The target was the bacterial flagellar secretion chaperone FliS.

Target sequence: MSPGQYYNEYLNVQVSTSNKVKLIILLYERAVFLLQNARDLNGKDQIRQRCKNIVKAQEIILELLSALNFQAGEVAKSLHSLYVYFYKRLNDAIFKKDTKALDEIIRLLNLLKESWIEISNHPDIRKKNTVPQQTSMALRSV

Starting binder sequence: SKIQIIFAKGIIKVLQEIIKKHGGKSVKKLFEYATELVDKDDFNDKDIKLLKYLVELLFQILQEIFEKEIKPE

Co-folded model of the target and the binder:
């Protein structure tokens, strides 16, 4: 059995559906934090730091994209389209200096995060702290 | 399922915000209907079908925005 197979099986056993949803929430929170920092970096001597924060948020969005399973349904396709929009809109913040883009993406990420939080608190998710196929499919559907 | 409804409501809210920024008044009635559906506490089979259709329609509108606002040079 290859090391990659052990790692994947270990993660599948160790990470419940509730933990996977909480990880997604943390990724959203980190992206929002980076974009809020970028929004606060307004000086001419701060442009590199501002763009660095935006690029780091874009890297988190790419991680969210790579975690999507398109075979899992319409929600995954929907999230893919939204994440692509977020990534491209943040390019406007970098290359067109569009400060409204940062505020927009922060707001939209927080709106989607609320859905993930609601799911993390849902009775079906909180009570299933094992490796459930339904929860794995729901995570992939997102 | 309840998880699918939670996601559909969140996605609709995000799509409304994006389309509101880029879209015209031609979708106003659709947005009013979407807001009413998202605010419901109890969903029957008709409501779930309408949520699905609304998500599909809003994404079609968003894709046109993507192609016009982001892609054409």
């Amino acid at each position: 059995m290859s090391p990659g197979q052990y790692y994947n099986e270990y993660l599948n056993v160790q990470v419940s559906t509730s933990n996977k949803v909480k990880l997604i929430i943390l990724l959203y929170e980190r992206a929002v934090f980076l974009l809020q920092n970028a929004r606060d970096l307004n000086g001419k001597d701060q442009i590199r730091q501002r763009c660095k924060n935006i690029v780091k948020a874009q890297e988190i969005i790419l991680e969210l994209l790579s975690a999507l399973n398109f075979q899992a349904g319409e929600v995954a396709k929907s999230l893919h389209s939204l994440y692509v929009y977020f990534y491209k809109r943040l390019n406007d913040a970098i290359f067109k200096k569009d400060t409204k883009a940062l505020d927009e993406i922060i707001r939209l990420l927080n709106l989607l995060k609320e859905s993930w939080i609601e799911i993390s608190n849902h009775p079906d998710i909180r009570k299933k702290n094992t490796v459930p196929q339904q929860t794995s499919m729901a995570l992939r559907s997102v | 399922s309840k998880i699918q409804i939670i996601f559909a409501k969140g996605i609709i809210k995000v799509l409304q915000e994006i389309i509101k920024k880029h879209g015209g008044k031609s979708v106003k009635k659709l947005f009013e209907y979407a807001t009413e559906l998202v605010d419901k506490d109890d969903f029957n089979d008709k409501d779930i079908k309408l949520l699905k259709y609304l998500v599909e329609l809003l994404f079609q509108i968003l894709q046109e925005i993507f192609e016009k606002e982001i892609k054409p040079e």

All structures and binding outcomes reported here were computed, and none was measured experimentally.

## Trial 1

For I3L+F7M, predicted binding to the target was higher than for the starting design. Both positions lay on binder helix 1. L3 kept the contacts with target I119 and I125 and added H122. F7 had touched target V75, W116 and I119, whereas M7 also reached L79, L112 and S115, suggesting that a flexible chain fitted this largely nonpolar patch better than a rigid ring. Elsewhere, binder L15 met target L82, and binder E56 approached the like-charged target E74. The variant became the template, the best design so far, on which further edits were made.

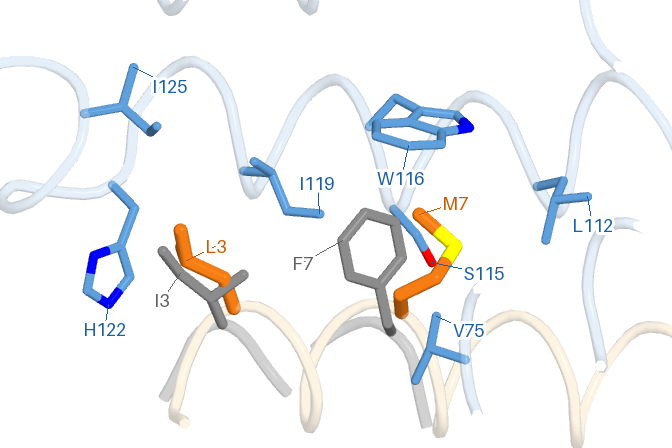
F7M and I3L near target V75, L112, S115, W116, I119, H122 and I125, with old side chains gray, new ones orange and target residues blue. Here and below, any dashes link polar atoms that lie close in one sampled model; the discussion ignores those that don't recur across predictions.

## Trial 2

The predicted outcome of I6E+E17D+F59I was a large loss of affinity. No reliable pose emerged. In the template, binder I6 lay against target S115, E118, I119 and H122, binder E17 against L108 and L111, and binder F59 against S78, S81 and L82. Glutamate at position 6 may have been repelled by target E118, although the other edits could also have contributed.

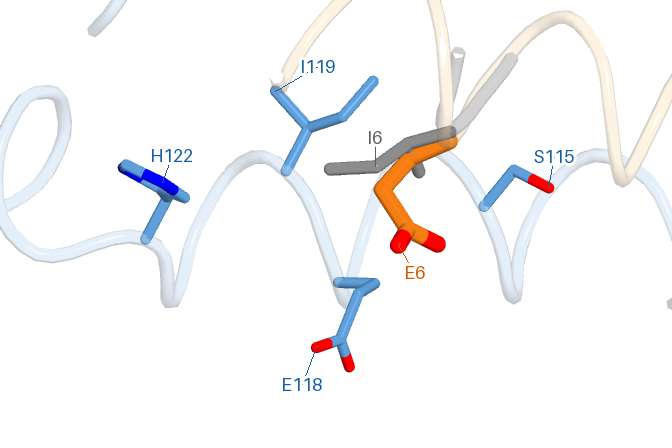
I6E with target S115, E118, I119 and H122.

## Trial 3

The binder with I11G+E17P was expected to bind far less avidly than the template. It could not be placed with confidence. Glycine removed the side chain that had covered target S78, L79 and L82, while proline replaced a residue touching target L108 and L111. Both substitutions generally destabilize helices, so helix 1 itself may have suffered.

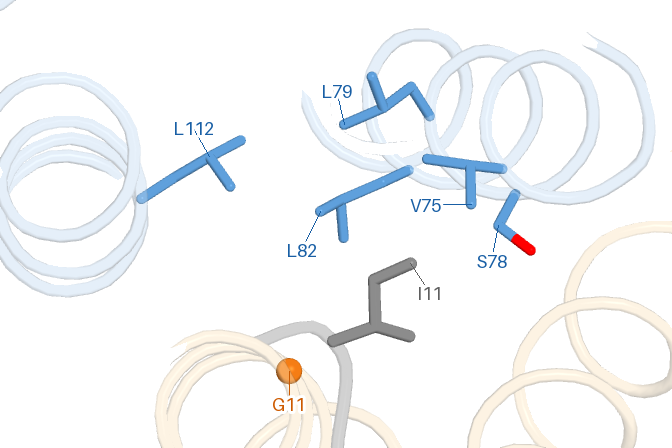
I11G with target V75, S78, L79, L82 and L112.

## Trial 4

The modelled grip of the I11R+K21E+K52P variant loosened greatly. Its pose was uncertain. Arginine brought a charge to the position facing target L79 and L82, and proline entered binder helix 3 where K52 had touched target E74. Either could plausibly have outweighed any benefit from reversing the charge of binder K21, which had lain against target E104 but also near the positive R89.

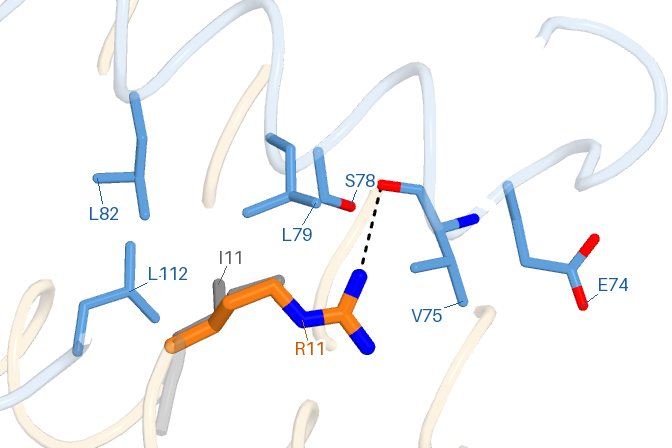
I11R with target E74, V75, S78, L79, L82 and L112.

## Trial 5

Following L3A+I11L+I18V, the binder was predicted to bind less tightly. Binder A3 retained target I119 but no longer reached H122 or I125. L11 kept target L79 while exchanging S78 and L82 for V75 and L112, and V18 preserved the contacts with Y85 and L108. Binder Q4, V14 and L15 also lost target V75, F86 and L82, respectively. Even these conservative edits appeared to thin the packing along helix 1.

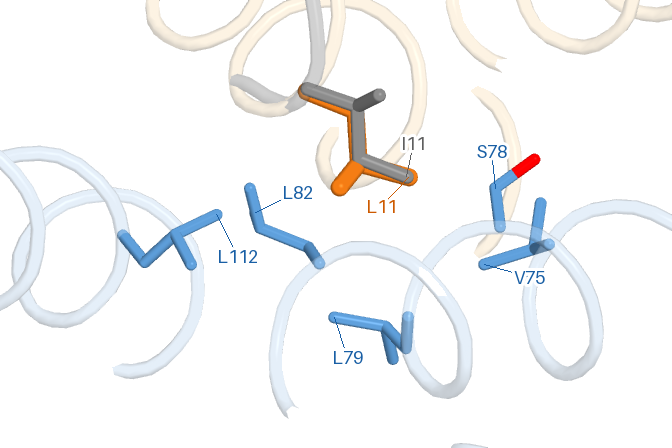
I11L with target V75, S78, L79, L82 and L112.

## Trial 6

For I6S+V14A+L15Y, computed binding was much lower. No dependable pose was obtained. Binder V14 had nestled among target L82, F86, L108 and L112, and binder I6 had covered I119 and its neighbours. Shrinking both probably left nonpolar surface uncovered, while tyrosine may have been too bulky where binder L15 had met target L82.

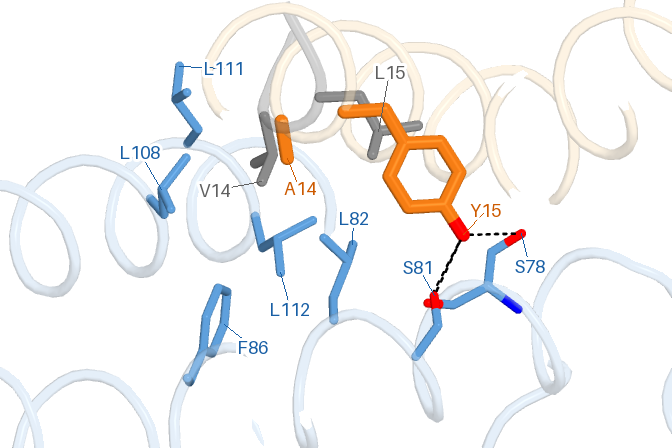
V14A and L15Y with target S78, S81, L82, F86, L108, L111 and L112.

## Trial 7

The predicted result of K2E+I11V+I18Y was a steep drop in affinity. The binding geometry was unresolved. The edits reversed the charge beside target H122, shortened the side chain against L79 and L82, and introduced a large ring where binder I18 had fitted against Y85 and L108. Underfilling one site and crowding another was a possible explanation.

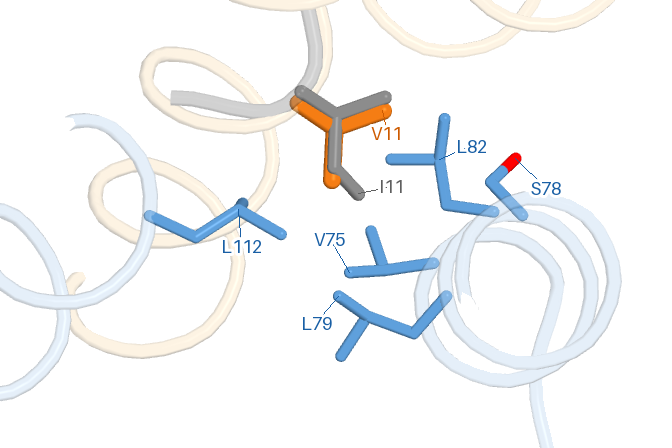
I11V with target V75, S78, L79, L82 and L112.

## Trial 8

The binder with K2E+I11T+K21R was expected to bind less avidly than the template. Again, no trustworthy pose was found. Threonine shortened binder position 11 and brought a hydroxyl toward target L79 and L82, while R21 kept a positive charge at the position near target R89. K2E, beside target H122, was shared with the previous trial, but both variants also altered I11, leaving its own effect unknown.

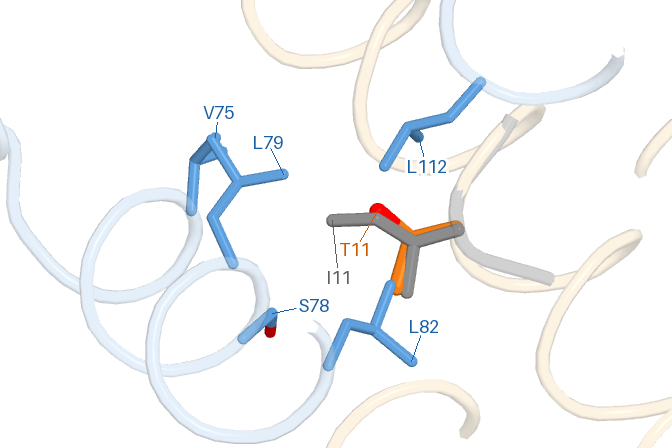
I11T with target V75, S78, L79, L82 and L112.

## Trial 9

The predicted hold of the M7I+F59H variant on the target weakened. Binder I7 touched only target V75 and W116, giving up L79, L112, S115 and I119, presumably because the branched chain lacked methionine's reach. On helix 3, H59 formed a hydrogen bond to target S81 but lost S78 and L82. Binder Q4 also lost target V75. Neither the hydrogen bond nor new contacts of binder F66 and I70 with target V84 and K88 appeared to compensate.

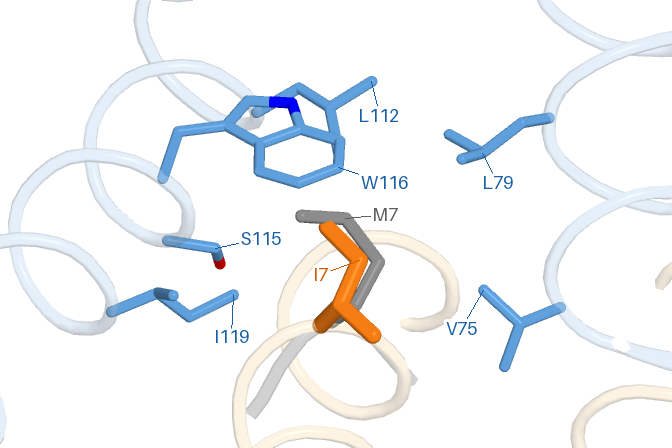
M7I with target V75, L79, L112, S115, W116 and I119.

## Trial 10

Following E36K+K52F+F59I, the binder was predicted to bind more tightly. K36, on binder helix 2, made no lasting target contact, like the glutamate before it. F52 lay against target E74 as lysine had, and I59 retained S81 but lost S78 and L82. Binder K13 newly touched target L111. These contacts did not readily explain the gain, but F59I, also present in trial 2, was evidently tolerable here. The variant became the template.

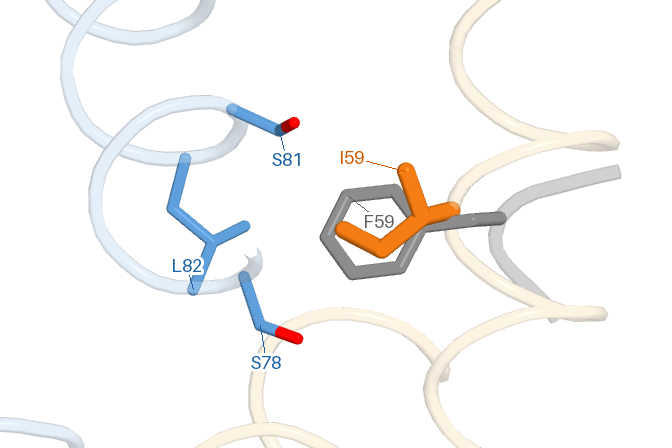
F59I with target S78, S81 and L82.

## Trial 11

For M7F+I11F+I18F, predicted binding fell sharply. The complex could not be modelled reliably. Aromatic rings replaced binder M7 near target W116, I11 near L79 and L82, and I18 near Y85 and L108. The starting design had accommodated F7, so the added bulk at positions 11 and 18, or the combination, may have crowded this face of helix 1.

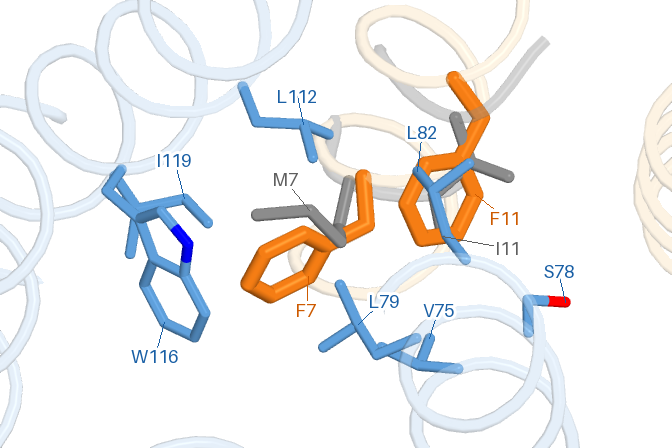
M7F and I11F with target V75, S78, L79, L82, L112, W116 and I119.

## Trial 12

The computed outcome of K2M+K21Y was essentially no change in affinity. Binder M2 touched target H122 just as lysine had. Y21 rested against target E104 and removed a positive charge that, in this template, had lain near target R107. Neither lysine therefore seemed essential, although opposing effects could have cancelled. The template was retained.

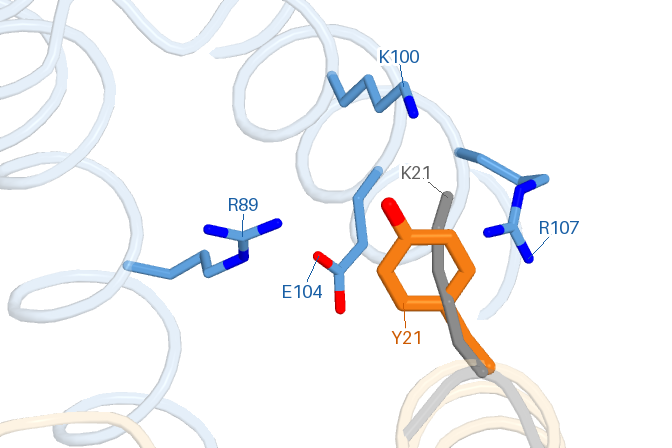
K21Y with target R89, K100, E104 and R107.

## Trial 13

The binder with M7Q+V14L was expected to bind much less avidly than the template. It had no well-defined pose. Glutamine resembled methionine in length but presented a polar amide to target V75, L79, W116 and I119. Leucine added volume where binder V14 was already surrounded by target L82, F86, L108, L111 and L112. Either a polarity mismatch or overpacking could have been responsible.

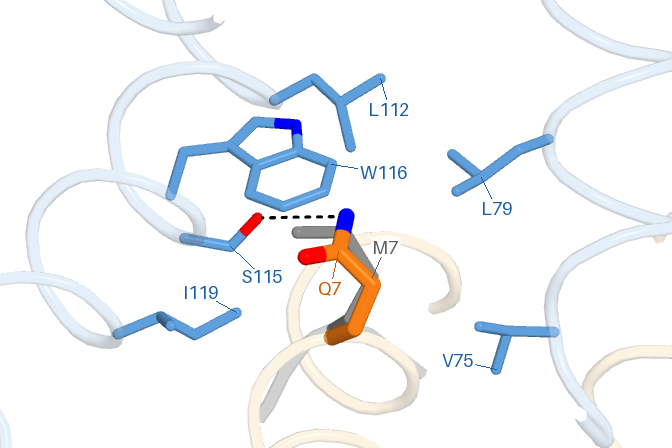
M7Q with target V75, L79, L112, S115, W116 and I119.

## Trial 14

The modelled grip of the S1N+I70F variant tightened. Binder position 1 made no persistent target contact before or after. In the binder's C-terminal loop, I70 had also lacked a stable partner, whereas F70 lay against target Y85 and R89. An aromatic ring can pair favorably with both tyrosine and arginine, making this the likelier source of the gain, although it was not tested alone. Both edits entered the template.

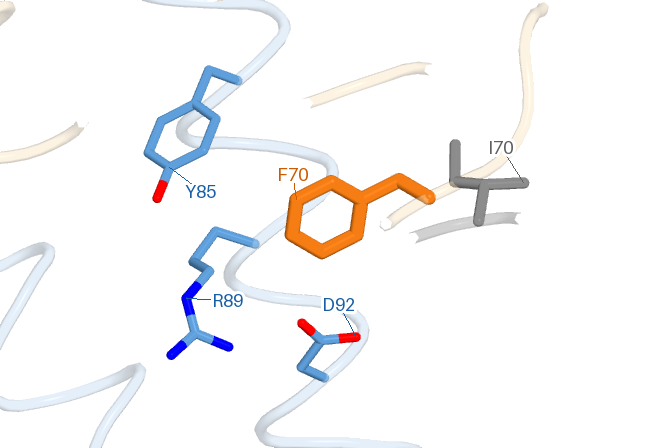
I70F with target Y85, R89 and D92.

## Trial 15

Following I11F+L15I, the binder was predicted to bind less tightly. Binder F11 kept target S78, L79 and L82 and added V75 and L112, and binder E17 gained R107. However, I15 lost the contact with target L82, while binder M7, V14 and L62 lost target S115, F86 and Y85, respectively. The larger ring may have gained its contacts by displacing its neighbours.

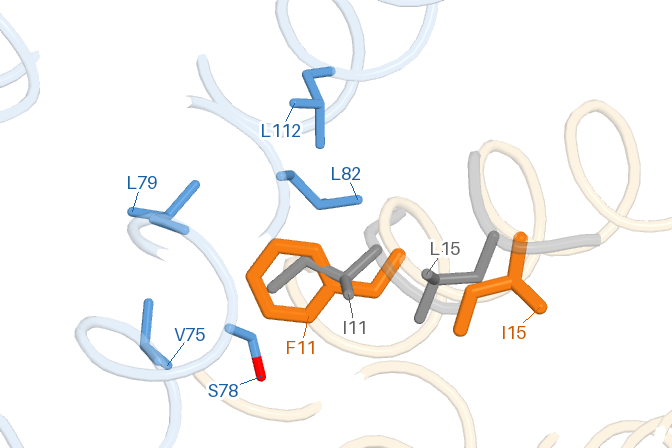
I11F and L15I with target V75, S78, L79, L82 and L112.

## Trial 16

For L54A+E67K+E73N, computed binding was higher. None of these binder positions, 54 and 67 on helix 3 and 73 at the C-terminus, consistently touched the target before or after editing. Binder L62 gained target S81. An indirect effect through helix position or overall charge was possible, but the contacts did not establish a cause. All three edits were carried forward.

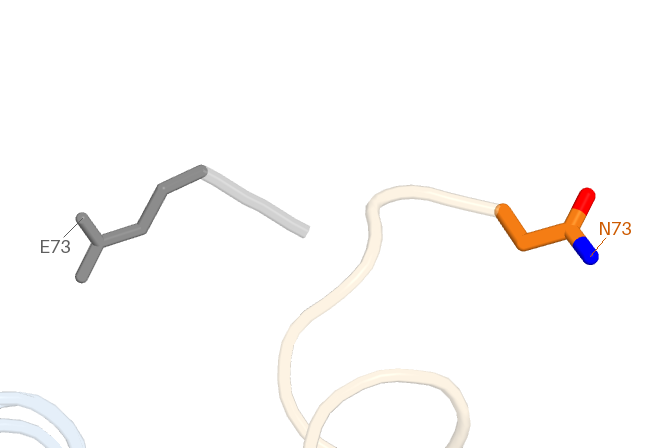
E73N, with the old binder laid onto the new pose and no target residue close enough to be drawn.

## Trial 17

The predicted outcome of H22E+S26K+F66I was a gain of affinity. Binder H22 had only grazed target Y85, and neither E22 nor loop position 26 made a sustained contact. On helix 3, F66 had touched target V84, whereas I66 met Y85 and K88, and binder L62 additionally reached L82. The smaller side chain may have let helix 3 settle more closely, although the edits were not separated. This variant became the template.

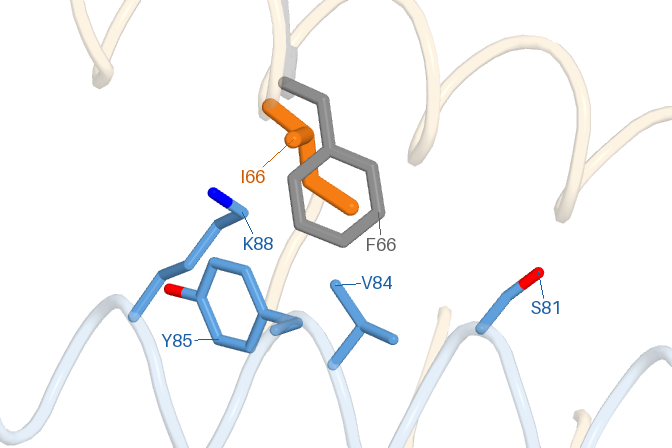
F66I with target S81, V84, Y85 and K88.

## Final design and target preferences

The trial 17 variant was the overall best, with a confidently modelled interface and predicted binding far stronger than at the start. It combined the edits from trials 1, 10, 14, 16 and 17.

Final binder sequence: NKLQIIMAKGIIKVLQEIIKKEGGKKVKKLFEYATKLVDKDDFNDKDIKLLFYAVELLIQILQEIIKKEFKPN

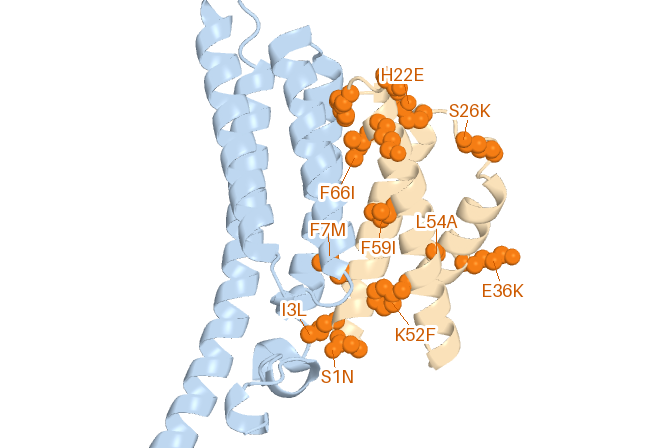
The whole final complex, with the target pale blue, the binder pale orange and side chains that differ from the start as orange spheres.

The predictions favored a closely fitted nonpolar face on binder helix 1. Aliphatic L3 and I6 covered the region around target I119, and long, flexible M7 extended among V75, L79, L112 and W116. Binder I11 and L15 met target L82, compact V14 sat among L82, F86, L108, L111 and L112, and I18 covered Y85 and L108. At the edge, binder E17 formed a salt bridge with target R107, while positions 2 and 21 tolerated uncharged replacements.

Helix 3 and the following loop offered more room for predicted improvement. The favored design placed F52 beside target E74 and V75, medium-sized aliphatic residues at 59, 62 and 66 along target S78 to K88, and aromatic F70 against target Y85, K88 and R89.

Because edits were always combined, individual preferences remained inferences. The predictions argued against polar or charged residues at binder positions 6, 7 and 11, proline or glycine within the contacting helices, and added bulk at 11, 14 and 18. They also disfavored shrinking the nonpolar residues of helix 1, and every variant that replaced I11 was predicted to bind more weakly.